# Side-chain changes in an antibody Fv modelled against an anti-anti-sigma factor

The target is an anti-anti-sigma regulatory factor from Magnetococcaceae, or possibly one domain of it: MTFSDSGEIVVTQNDSETVIRVRGRFNVQQLFEVNNIRPSDQPNHSYIIDLTETEFLDSSGMGIILRLREQVSGTKENMVIRNARPGIRRLLETVQFDKLFTVL

The starting binder is an antibody Fv: VH: QVQLQQSGAELVRPGTSVKISCKASGYSLTDHKMGWVKQRPGHGLEWIGDIVAGIDLINYNEKFKGKATLTADTSSSTAYMQLSSLTSEDSAVYFCATVYKKELYWGQGTTLTVSS VL: DIQMTQSSSSFSVSLGDRTTITCKASEDVKKFVAWFQQKPGNAPRLLISGASKLQTGVPSRFSGSGSGKDYTLSITSLQTEDVATYYCQQDKNDSWTFGGGTKLEIK

Predicted structure:
């Protein structure tokens, strides 16, 4: 059960991109908000997972990122994960997210 | 309003299996973690495992692998825990629990008695 | 796995007194500690999260503190309704462990 110091999520969407920013812990607490992200009808729409302020990412958080990719029928080209701190970056590479996402 | 309603008390013989249900209302079962906790008389609380149906993620306490099997039926908004090969050590109150909007909600508990 | 140890299994305390309940983790849990109250026949009730954050509806006579491996729950001005068993729990990782519990009684 994770109810201490929960992460914060902000989703912004315009015609060209959807940006998901998670501050603090990226875990199961973000699943509700991510499940409510509507796929864009726009061609060439990009989905950006911004981890600039993400301090922790667990197996639930990784499962949520994969669920989002499925939910929006994403490709490596239009699904971006950016600004992961070194520990999180190594985790993403270890589980081979760089094959499913553009990791910047 | 979030509510977790568990199935009723069970009296069963050793060596059998039982399936305890936890029906969720007031929120979507697919969007949240459902956890299961064991409490024996005179003992503390033991975390059995959890399931996040929306991402097909199940985690077990190593002590309960092979003993407990967690499933969920999202169409009926019901989580399940099956306990197998029952012994007297499995006699306990079992709780389901979830966190919704940073608040913790518990089921009412299901008493399992394993008696020869 | 992280182990949570409550060294005292029970206390007898007078009404109106202050008491503390301690919990020791096997590793630094970075204040990801919760405290629960459980009365017979009921599910546990969350009192404190994040080592020190008092939950809504919990009386201010309850407080939590600690860091690293060592955490405490304090109850001032003890009331009859505070008779219960108290559990600490780490919520730092996926392996969520509880302490063994401390039963609080009024003498």
């Amino acid at each position: 059960m994770t109810f201490s110091d929960s992460g914060e999520i902000v989703v912004t969407q315009n015609d060209s991109e959807t940006v998901i920013r998670v501050r603090g812990r990226f875990n199961v607490q973000q699943l509700f908000e991510v499940n409510n992200i509507r796929p864009s009808d726009q061609p060439n729409h990009s989905y950006i997972i911004d981890l600039t302020e993400t301090e922790f990412l667990d197996s639930s958080g990784m499962g949520i990122i994969l669920r989002l990719r499925e939910q929006v029928s994403g490709t490596k080209e239009n699904m971006v994960i950016r600004n992961a701190r070194p520990g999180i970056r190594r985790l993403l590479e270890t589980v081979q997210f760089d094959k499913l996402f553009t990791v910047l | 309003q979030v509510q977790l309603q568990q199935s009723g008390a069970e009296l069963v013989r050793p060596g059998t299996s039982v399936k305890i249900s936890c029906k969720a209302s007031g929120y979507s079962l697919t969007d949240h973690k459902m956890g299961w906790v064991k409490q024996r008389p005179g003992h503390g609380l033991e975390w059995i495992g959890d399931i996040v149906a929306g991402i097909d993620l199940i985690n077990y306490n190593e002590k309960f692998k092979g003993k407990a099997t967690l499933t969920a039926d999202t169409s009926s908004s019901t989580a399940y825990m099956q306990l197998s090969s029952l012994t007297s050590e499995d006699s306990a109150v079992y709780f389901c629990a979830t966190v919704y909007k940073k608040e913790l909600y518990w089921g009412q508990g299901t008493t399992l008695t394993v008696s020869s | 796995d992280i182990q949570m140890t409550q060294s005292s299994s029970s206390f007898s305390v007078s009404l109106g007194d202050r008491t503390t309940i301690t919990c020791k983790a096997s590793e630094d849990v970075k204040k990801f500690v919760a405290w629960f109250q459980q009365k017979p026949g009921n599910a546990p009730r969350l009192l404190i999260s994040g080592a020190s954050k008092l939950q809504t509806g919990v009386p201010s006579r309850f407080s939590g503190s600690g860091s690293g491996k060592d955490y405490t729950l304090s109850i001032t001005s003890l009331q009859t309704e505070d008779v219960a068993t108290y559990y600490c729990q780490q919520d730092k990782n996926d392996s969520w462990t509880f302490g063994g519990g401390t039963k609080l009684e009024i003498k």

The site joins the target's N-terminal tail (M1 to S4), the loop residue R25 and two helical stretches, one around V28 to N35 and the other from S59 to R67. Residues are numbered sequentially along each chain, not by an antibody convention. All structures and effects described here come from computation, not experiment.

## Step 1: heavy-chain I55→F / light-chain V33→I / light-chain W96→Q

Heavy-chain I55, in CDR-H2, rests against target S60, G63, I64 and R67. Light-chain V33 grazes target S4, and light-chain W96 lies against target M1. The predicted verdict on the triple change is strongly detrimental, and the starting design remains the running best. No reliable pose emerges. A phenyl ring may be too bulky against the helix, but the three changes cannot be judged separately.

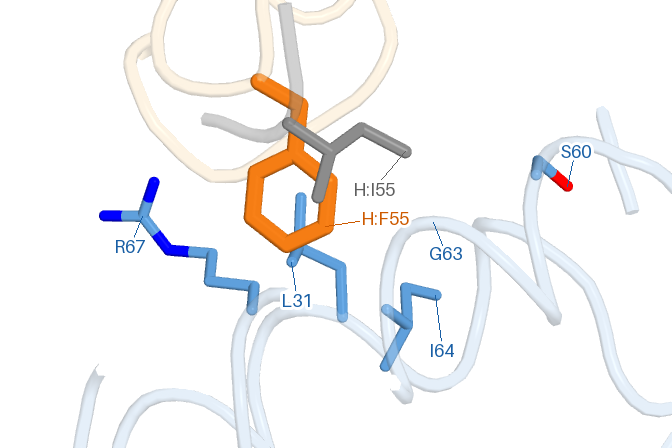
Heavy-chain I55→F, with the old side chain in gray, the new one in orange and target L31, S60, G63, I64 and R67 in blue. The close-ups each come from a single predicted structure, whose polar contacts are dashed; the text follows the consensus of the predictions, so the two can differ.

## Step 2: heavy-chain L104→A

L104, in CDR-H3, contacts target M1 and F3. The variant's predicted affinity is similar to that of the running best, so the change is not kept. Alanine still reaches F3 but loses M1, while light-chain D94 gains contacts with target D58 and S59. The leucine's extra bulk appears dispensable.

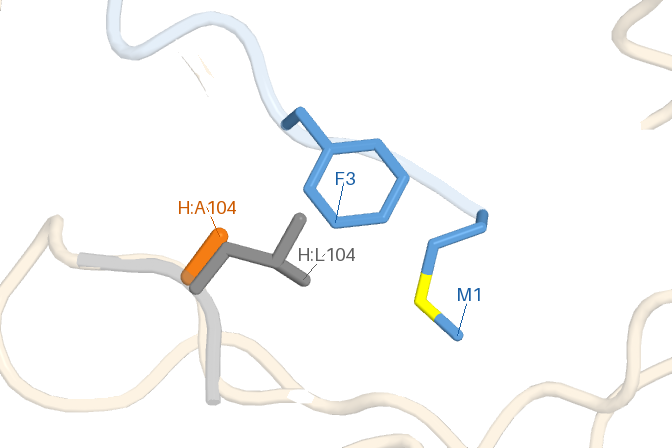
Heavy-chain L104→A with target M1 and F3.

## Step 3: heavy-chain T30→I

T30, in CDR-H1, only brushes target L31 and N35. According to the prediction, the variant binds about as well as the running best, and threonine stays. Isoleucine is equally peripheral, which probably leaves its added hydrophobic surface little to bury. Elsewhere, the backbone of light-chain K92 gains a hydrogen bond to target R25.

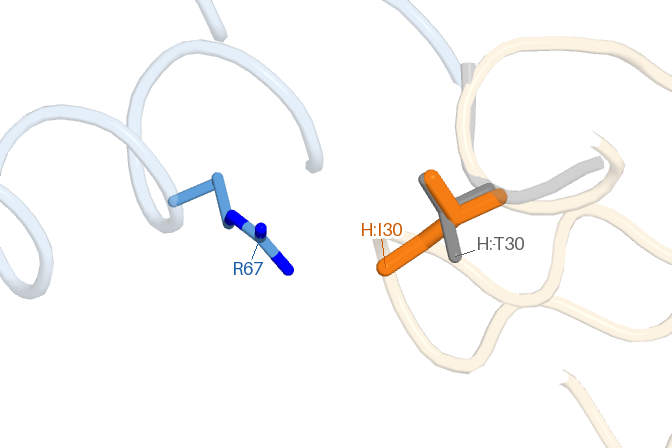
Heavy-chain T30→I with target R67.

## Step 4: light-chain D94→T

D94, in CDR-L3, hydrogen-bonds to target S59 and sits near the like charge of target D58. Weaker binding is computed for the threonine variant, and it is dropped. Removing a repulsion might seem helpful, yet the complex can no longer be placed with confidence. The carboxylate's bond to S59 may be worth more than the neighbouring charge costs.

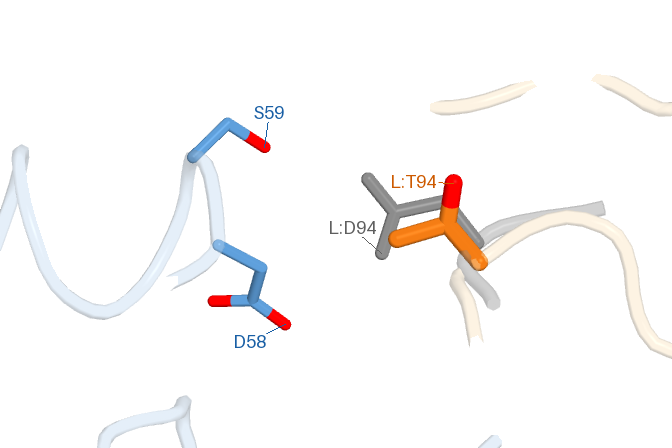
Light-chain D94→T with target D58 and S59.

## Step 5: light-chain W96→T

W96, also in CDR-L3, lays its ring against target M1. The change is predicted to be beneficial, and the variant becomes the running best. Threonine hydrogen-bonds to the M1 backbone, and heavy-chain K33 gains a hydrogen bond to target T2. A small polar residue plausibly gives the tail room to settle while offering its exposed backbone a partner.

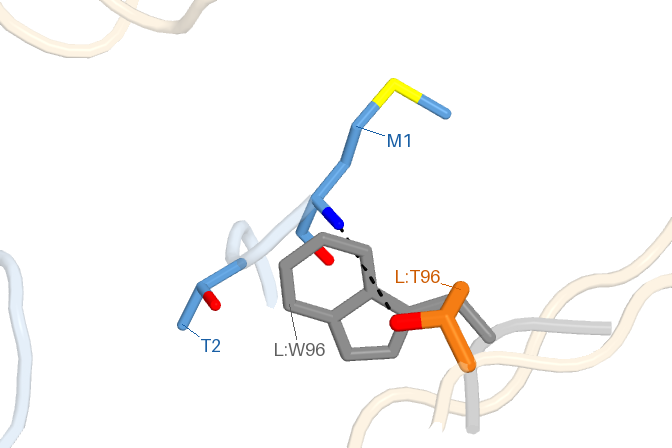
Light-chain W96→T with target M1 and T2.

## Step 6: light-chain D91→E

D91, in CDR-L3, contacts target T2 and S4 and hydrogen-bonds to the backbone of F3 and to both backbone and side chain of S4. It also holds target R25 through a salt bridge and a backbone hydrogen bond. Predicted affinity is lower than for the running best, so aspartate stays. Glutamate keeps the bonds to F3 and S4 but loses T2 and R25, and light-chain T96 loses its bond to M1. The extra methylene seems to fit poorly in these surroundings.

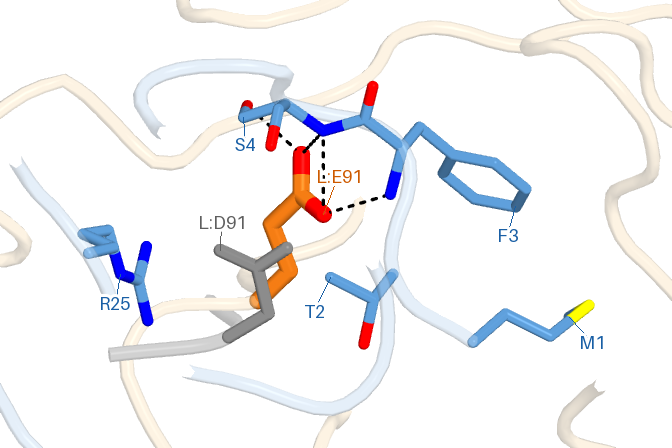
Light-chain D91→E with target M1, T2, F3, S4 and R25.

## Step 7: light-chain D94→E

In the running best, D94 lies against target D58 and S59 and hydrogen-bonds to the latter's side chain and backbone. The prediction has the variant binding much like the running best, and it is not adopted. Glutamate reproduces these contacts, although the bond from light-chain T96 to target M1 lapses. Together with step 4, this suggests that the carboxylate matters more than its exact reach.

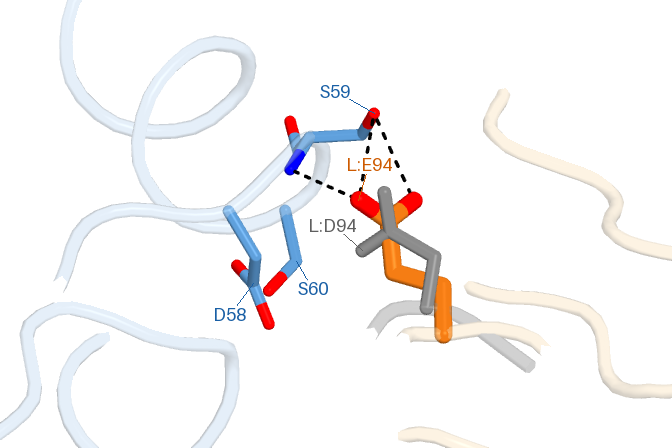
Light-chain D94→E with target D58, S59 and S60.

## Step 8: heavy-chain D50→K

D50, in CDR-H2, makes only glancing contact with target M1. The computed result is weaker binding, and the change is set aside. Lysine finds a hydrogen bond to target S60, while light-chain T96 loses its bond to M1. That bond also vanishes in step 7 without a clear penalty, so a likelier cause is a long, positive side chain placed near the target's amino terminus.

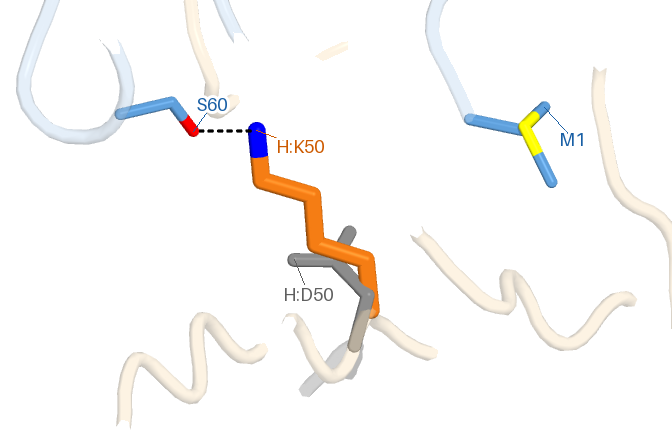
Heavy-chain D50→K with target M1 and S60.

## Step 9: light-chain F32→A

F32, in CDR-L1, leans on target R25. The change is predicted to be inconsequential and is not carried forward. Alanine merely skims target S4, and light-chain D91 loses its salt bridge and backbone bond to R25, while light-chain N93 gains contact with target F56. Either these R25 contacts contribute little or the new contact offsets them.

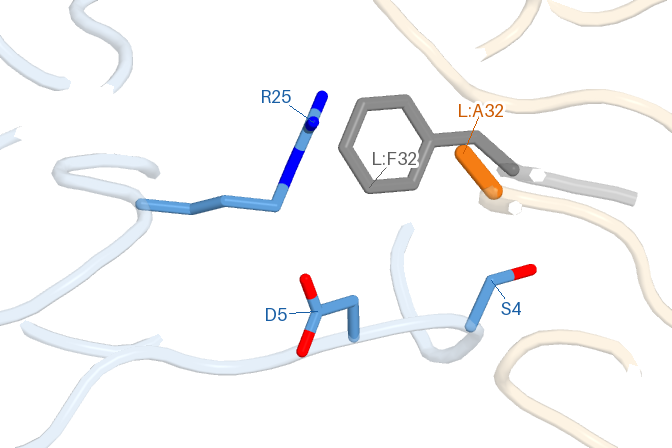
Light-chain F32→A with target S4, D5 and R25.

## Step 10: heavy-chain V99→N

V99, in CDR-H3, sits against target F3. The variant has higher predicted affinity and takes over as the running best, with light-chain T96 retained. Asparagine preserves the F3 contact and adds a hydrogen bond to the backbone of target T2. The gain probably comes from an amide that satisfies a backbone group, which valine's side chain cannot do.

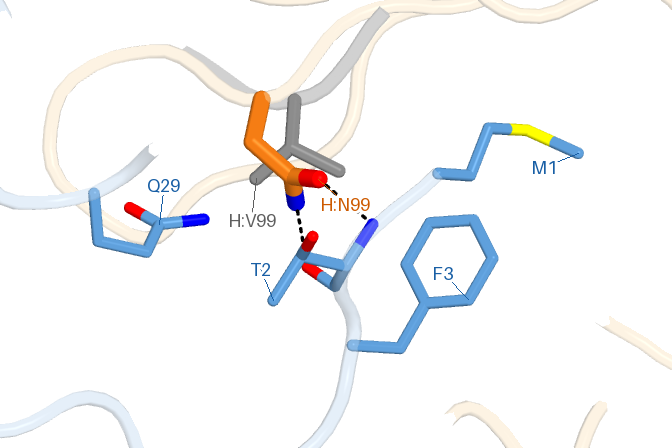
Heavy-chain V99→N with target M1, T2, F3 and Q29.

## Step 11: heavy-chain N59→P

Heavy-chain N59, in CDR-H2, is at the margin of contact with target S59. According to the prediction, the variant binds far worse than the running best, and it is discarded. The model yields no dependable pose, and so faint a contact hardly explains that. Proline lacks an amide hydrogen and restricts the backbone, so it may distort the strand supporting this loop.

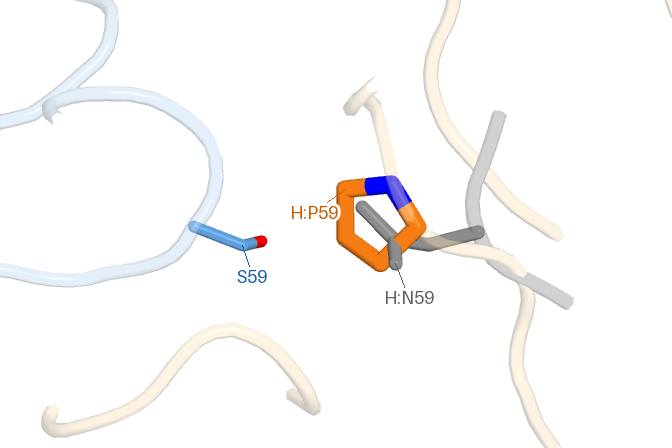
Heavy-chain N59→P with target S59.

## Step 12: heavy-chain L57→Y

L57, in CDR-H2, covers target S59 and S60. Much weaker binding is computed, and leucine stays. Tyrosine touches only S60, heavy-chain I55 loses target S60 and I64, and light-chain K53 loses target D5. New contacts, from heavy-chain H32 to target F32 and from heavy-chain W47 and D50 to target M1, do not compensate. The larger ring likely pries the loop away from the helix.

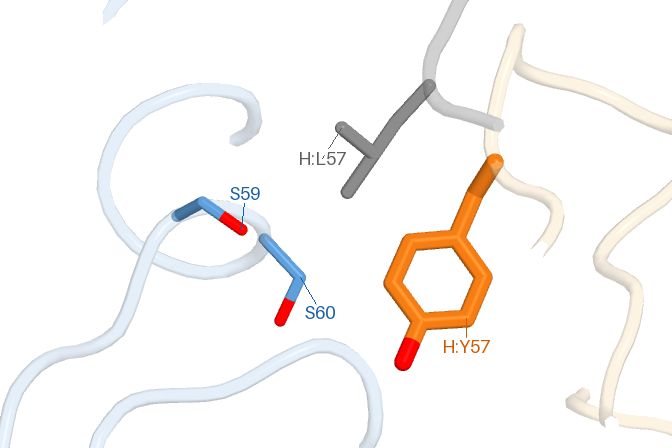
Heavy-chain L57→Y with target S59 and S60.

## Step 13: light-chain D91→E

This change is now made in the presence of heavy-chain N99. D91 still hydrogen-bonds to target F3, S4 and R25 and forms the salt bridge with R25. The predicted verdict is strongly detrimental, leaving the running best as it is. Glutamate is left with a contact to T2 and a bond to the S4 backbone. Heavy-chain V37 and D50 also lose target M1, and light-chain S49 loses S4. In this setting the longer side chain appears to unseat the tail.

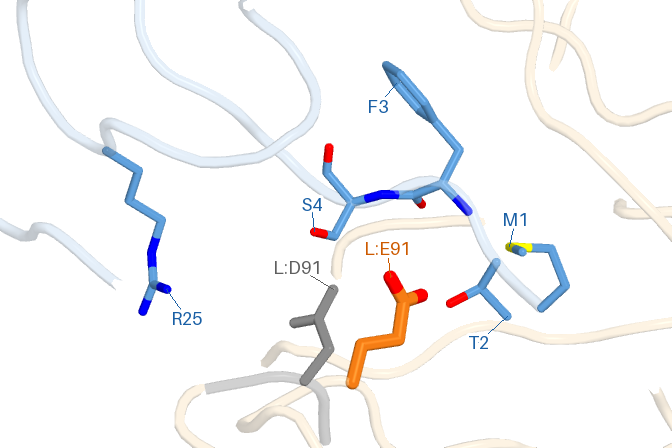
Light-chain D91→E with target M1, T2, F3, S4 and R25.

## Step 14: heavy-chain G54→A / heavy-chain Y100→D / light-chain D91→E

Heavy-chain G54, in CDR-H2, scarcely meets target R67, and heavy-chain Y100, in CDR-H3, has no stable target contact. Light-chain D91 engages target F3, S4 and R25 as before. Predicted affinity is higher, and all three changes enter the running best.

A54 now fits against target L31 and R67 and bonds to R67 through its backbone. D100 only grazes target Q29, but neighbouring heavy-chain K101 gains contact with Q29 and a hydrogen bond to Q30. E91 lies along target T2 to S4 and keeps the aspartate's hydrogen bonds, though not its salt bridge. Light-chain L46 gains target F3, while light-chain K53 and D94 lose their packing against target D5 and S59, respectively.

Since D91→E alone is unfavorable on this same background, the heavy-chain changes presumably accommodate or outweigh it. Neither is tested alone, so neither can take the credit.

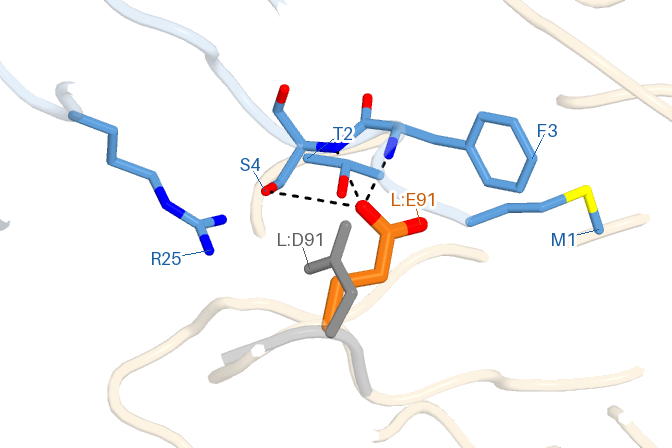
Light-chain D91→E with target M1, T2, F3, S4 and R25.

## Step 15: heavy-chain T30→A

T30 now hydrogen-bonds through its backbone to target N35. The prediction has the variant binding worse than the running best, so threonine is retained. Alanine makes the same bond, and the contacts do not explain the loss. Given that isoleucine is tolerated in step 3, a β-branched side chain may help shape the loop.

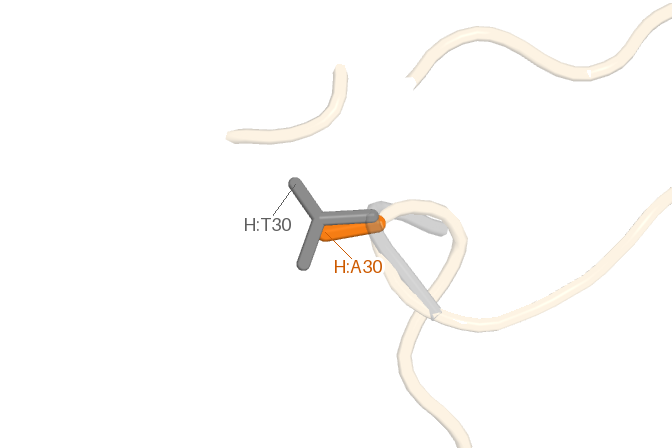
Heavy-chain T30→A, with no target residue near enough to be drawn.

## Step 16: light-chain F32→Y

The ring of F32 again rests on target R25. Computed binding is essentially unaltered, and the change is not kept. Tyrosine holds R25 and also reaches target D5. With alanine similarly neutral in step 9, this position appears permissive.

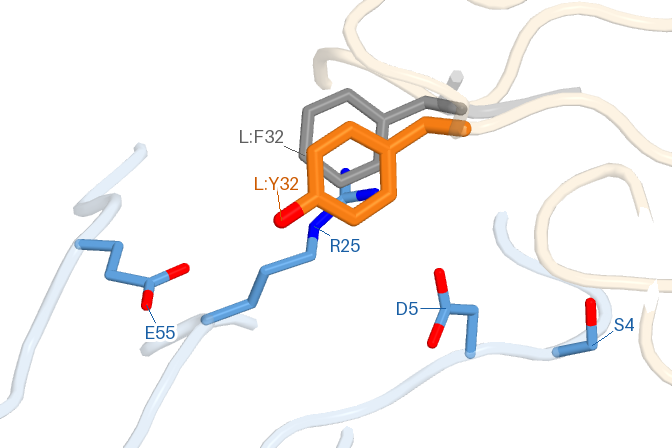
Light-chain F32→Y with target S4, D5, R25 and E55.

## Step 17: light-chain K92→E

K92, in CDR-L3, bonds to target R25 through its backbone. The predicted effect is negligible, and lysine stays. Glutamate only skirts target R25 and F56. It forms no salt bridge with the arginine, which may be why reversing the charge brings nothing.

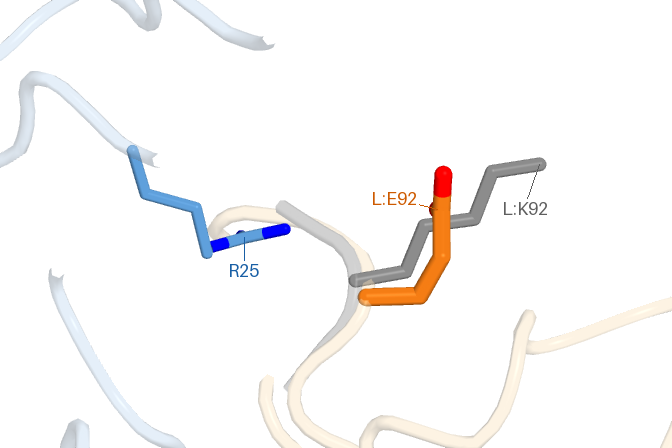
Light-chain K92→E with target R25.

## What the target wants from a binder

The best design overall is that of step 14: VH: QVQLQQSGAELVRPGTSVKISCKASGYSLTDHKMGWVKQRPGHGLEWIGDIVAAIDLINYNEKFKGKATLTADTSSSTAYMQLSSLTSEDSAVYFCATNDKKELYWGQGTTLTVSS VL: DIQMTQSSSSFSVSLGDRTTITCKASEDVKKFVAWFQQKPGNAPRLLISGASKLQTGVPSRFSGSGSGKDYTLSITSLQTEDVATYYCQQEKNDSTTFGGGTKLEIK

It carries heavy-chain G54→A / V99→N / Y100→D and light-chain D91→E / W96→T. It is predicted to bind far better than the starting design, with a confidently modelled interface.

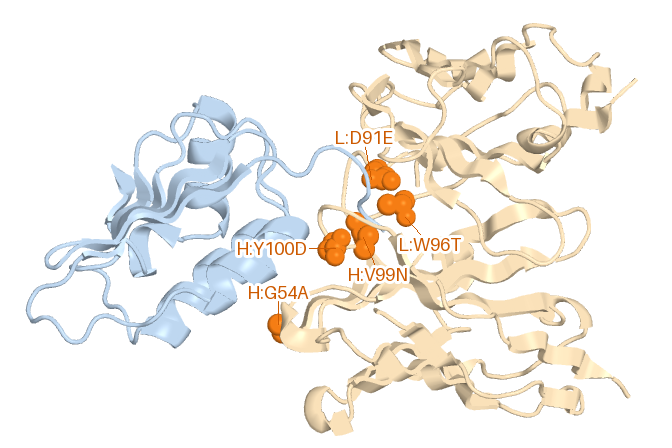
The final complex, with the target in pale blue, the binder in pale orange and the side chains that differ from the start as orange spheres.

The predictions favor a binder that cradles the target's N-terminal tail, supplying polar partners for its backbone and packing around F3. Heavy-chain N99 and K33 bond to target T2, light-chain E91 bonds to F3 and S4, and heavy-chain L104 and light-chain L46 and S49 flank the F3 ring. At light-chain 96, threonine is preferred to tryptophan, although its bond to M1 is absent from the final model. At light-chain 91, the longer acid is favored only in company with heavy-chain A54 and D100.

On the helices, the models favor aliphatic side chains in CDR-H2, with heavy-chain V52, A54, I55 and L57 meeting target V28, L31 and the stretch from S59 to R67. Polar contacts complete the site: heavy-chain T30 and D31 reach target N35, heavy-chain K101 engages Q29 and Q30 and forms a salt bridge with E33, and an acid at light-chain 94 bonds to S59.

Light-chain 32 and 92 and heavy-chain 104 tolerate the changes tried. The predictions argue against tyrosine at heavy-chain 57, proline at heavy-chain 59, lysine at heavy-chain 50, alanine at heavy-chain 30, threonine at light-chain 94, and glutamate introduced on its own at light-chain 91.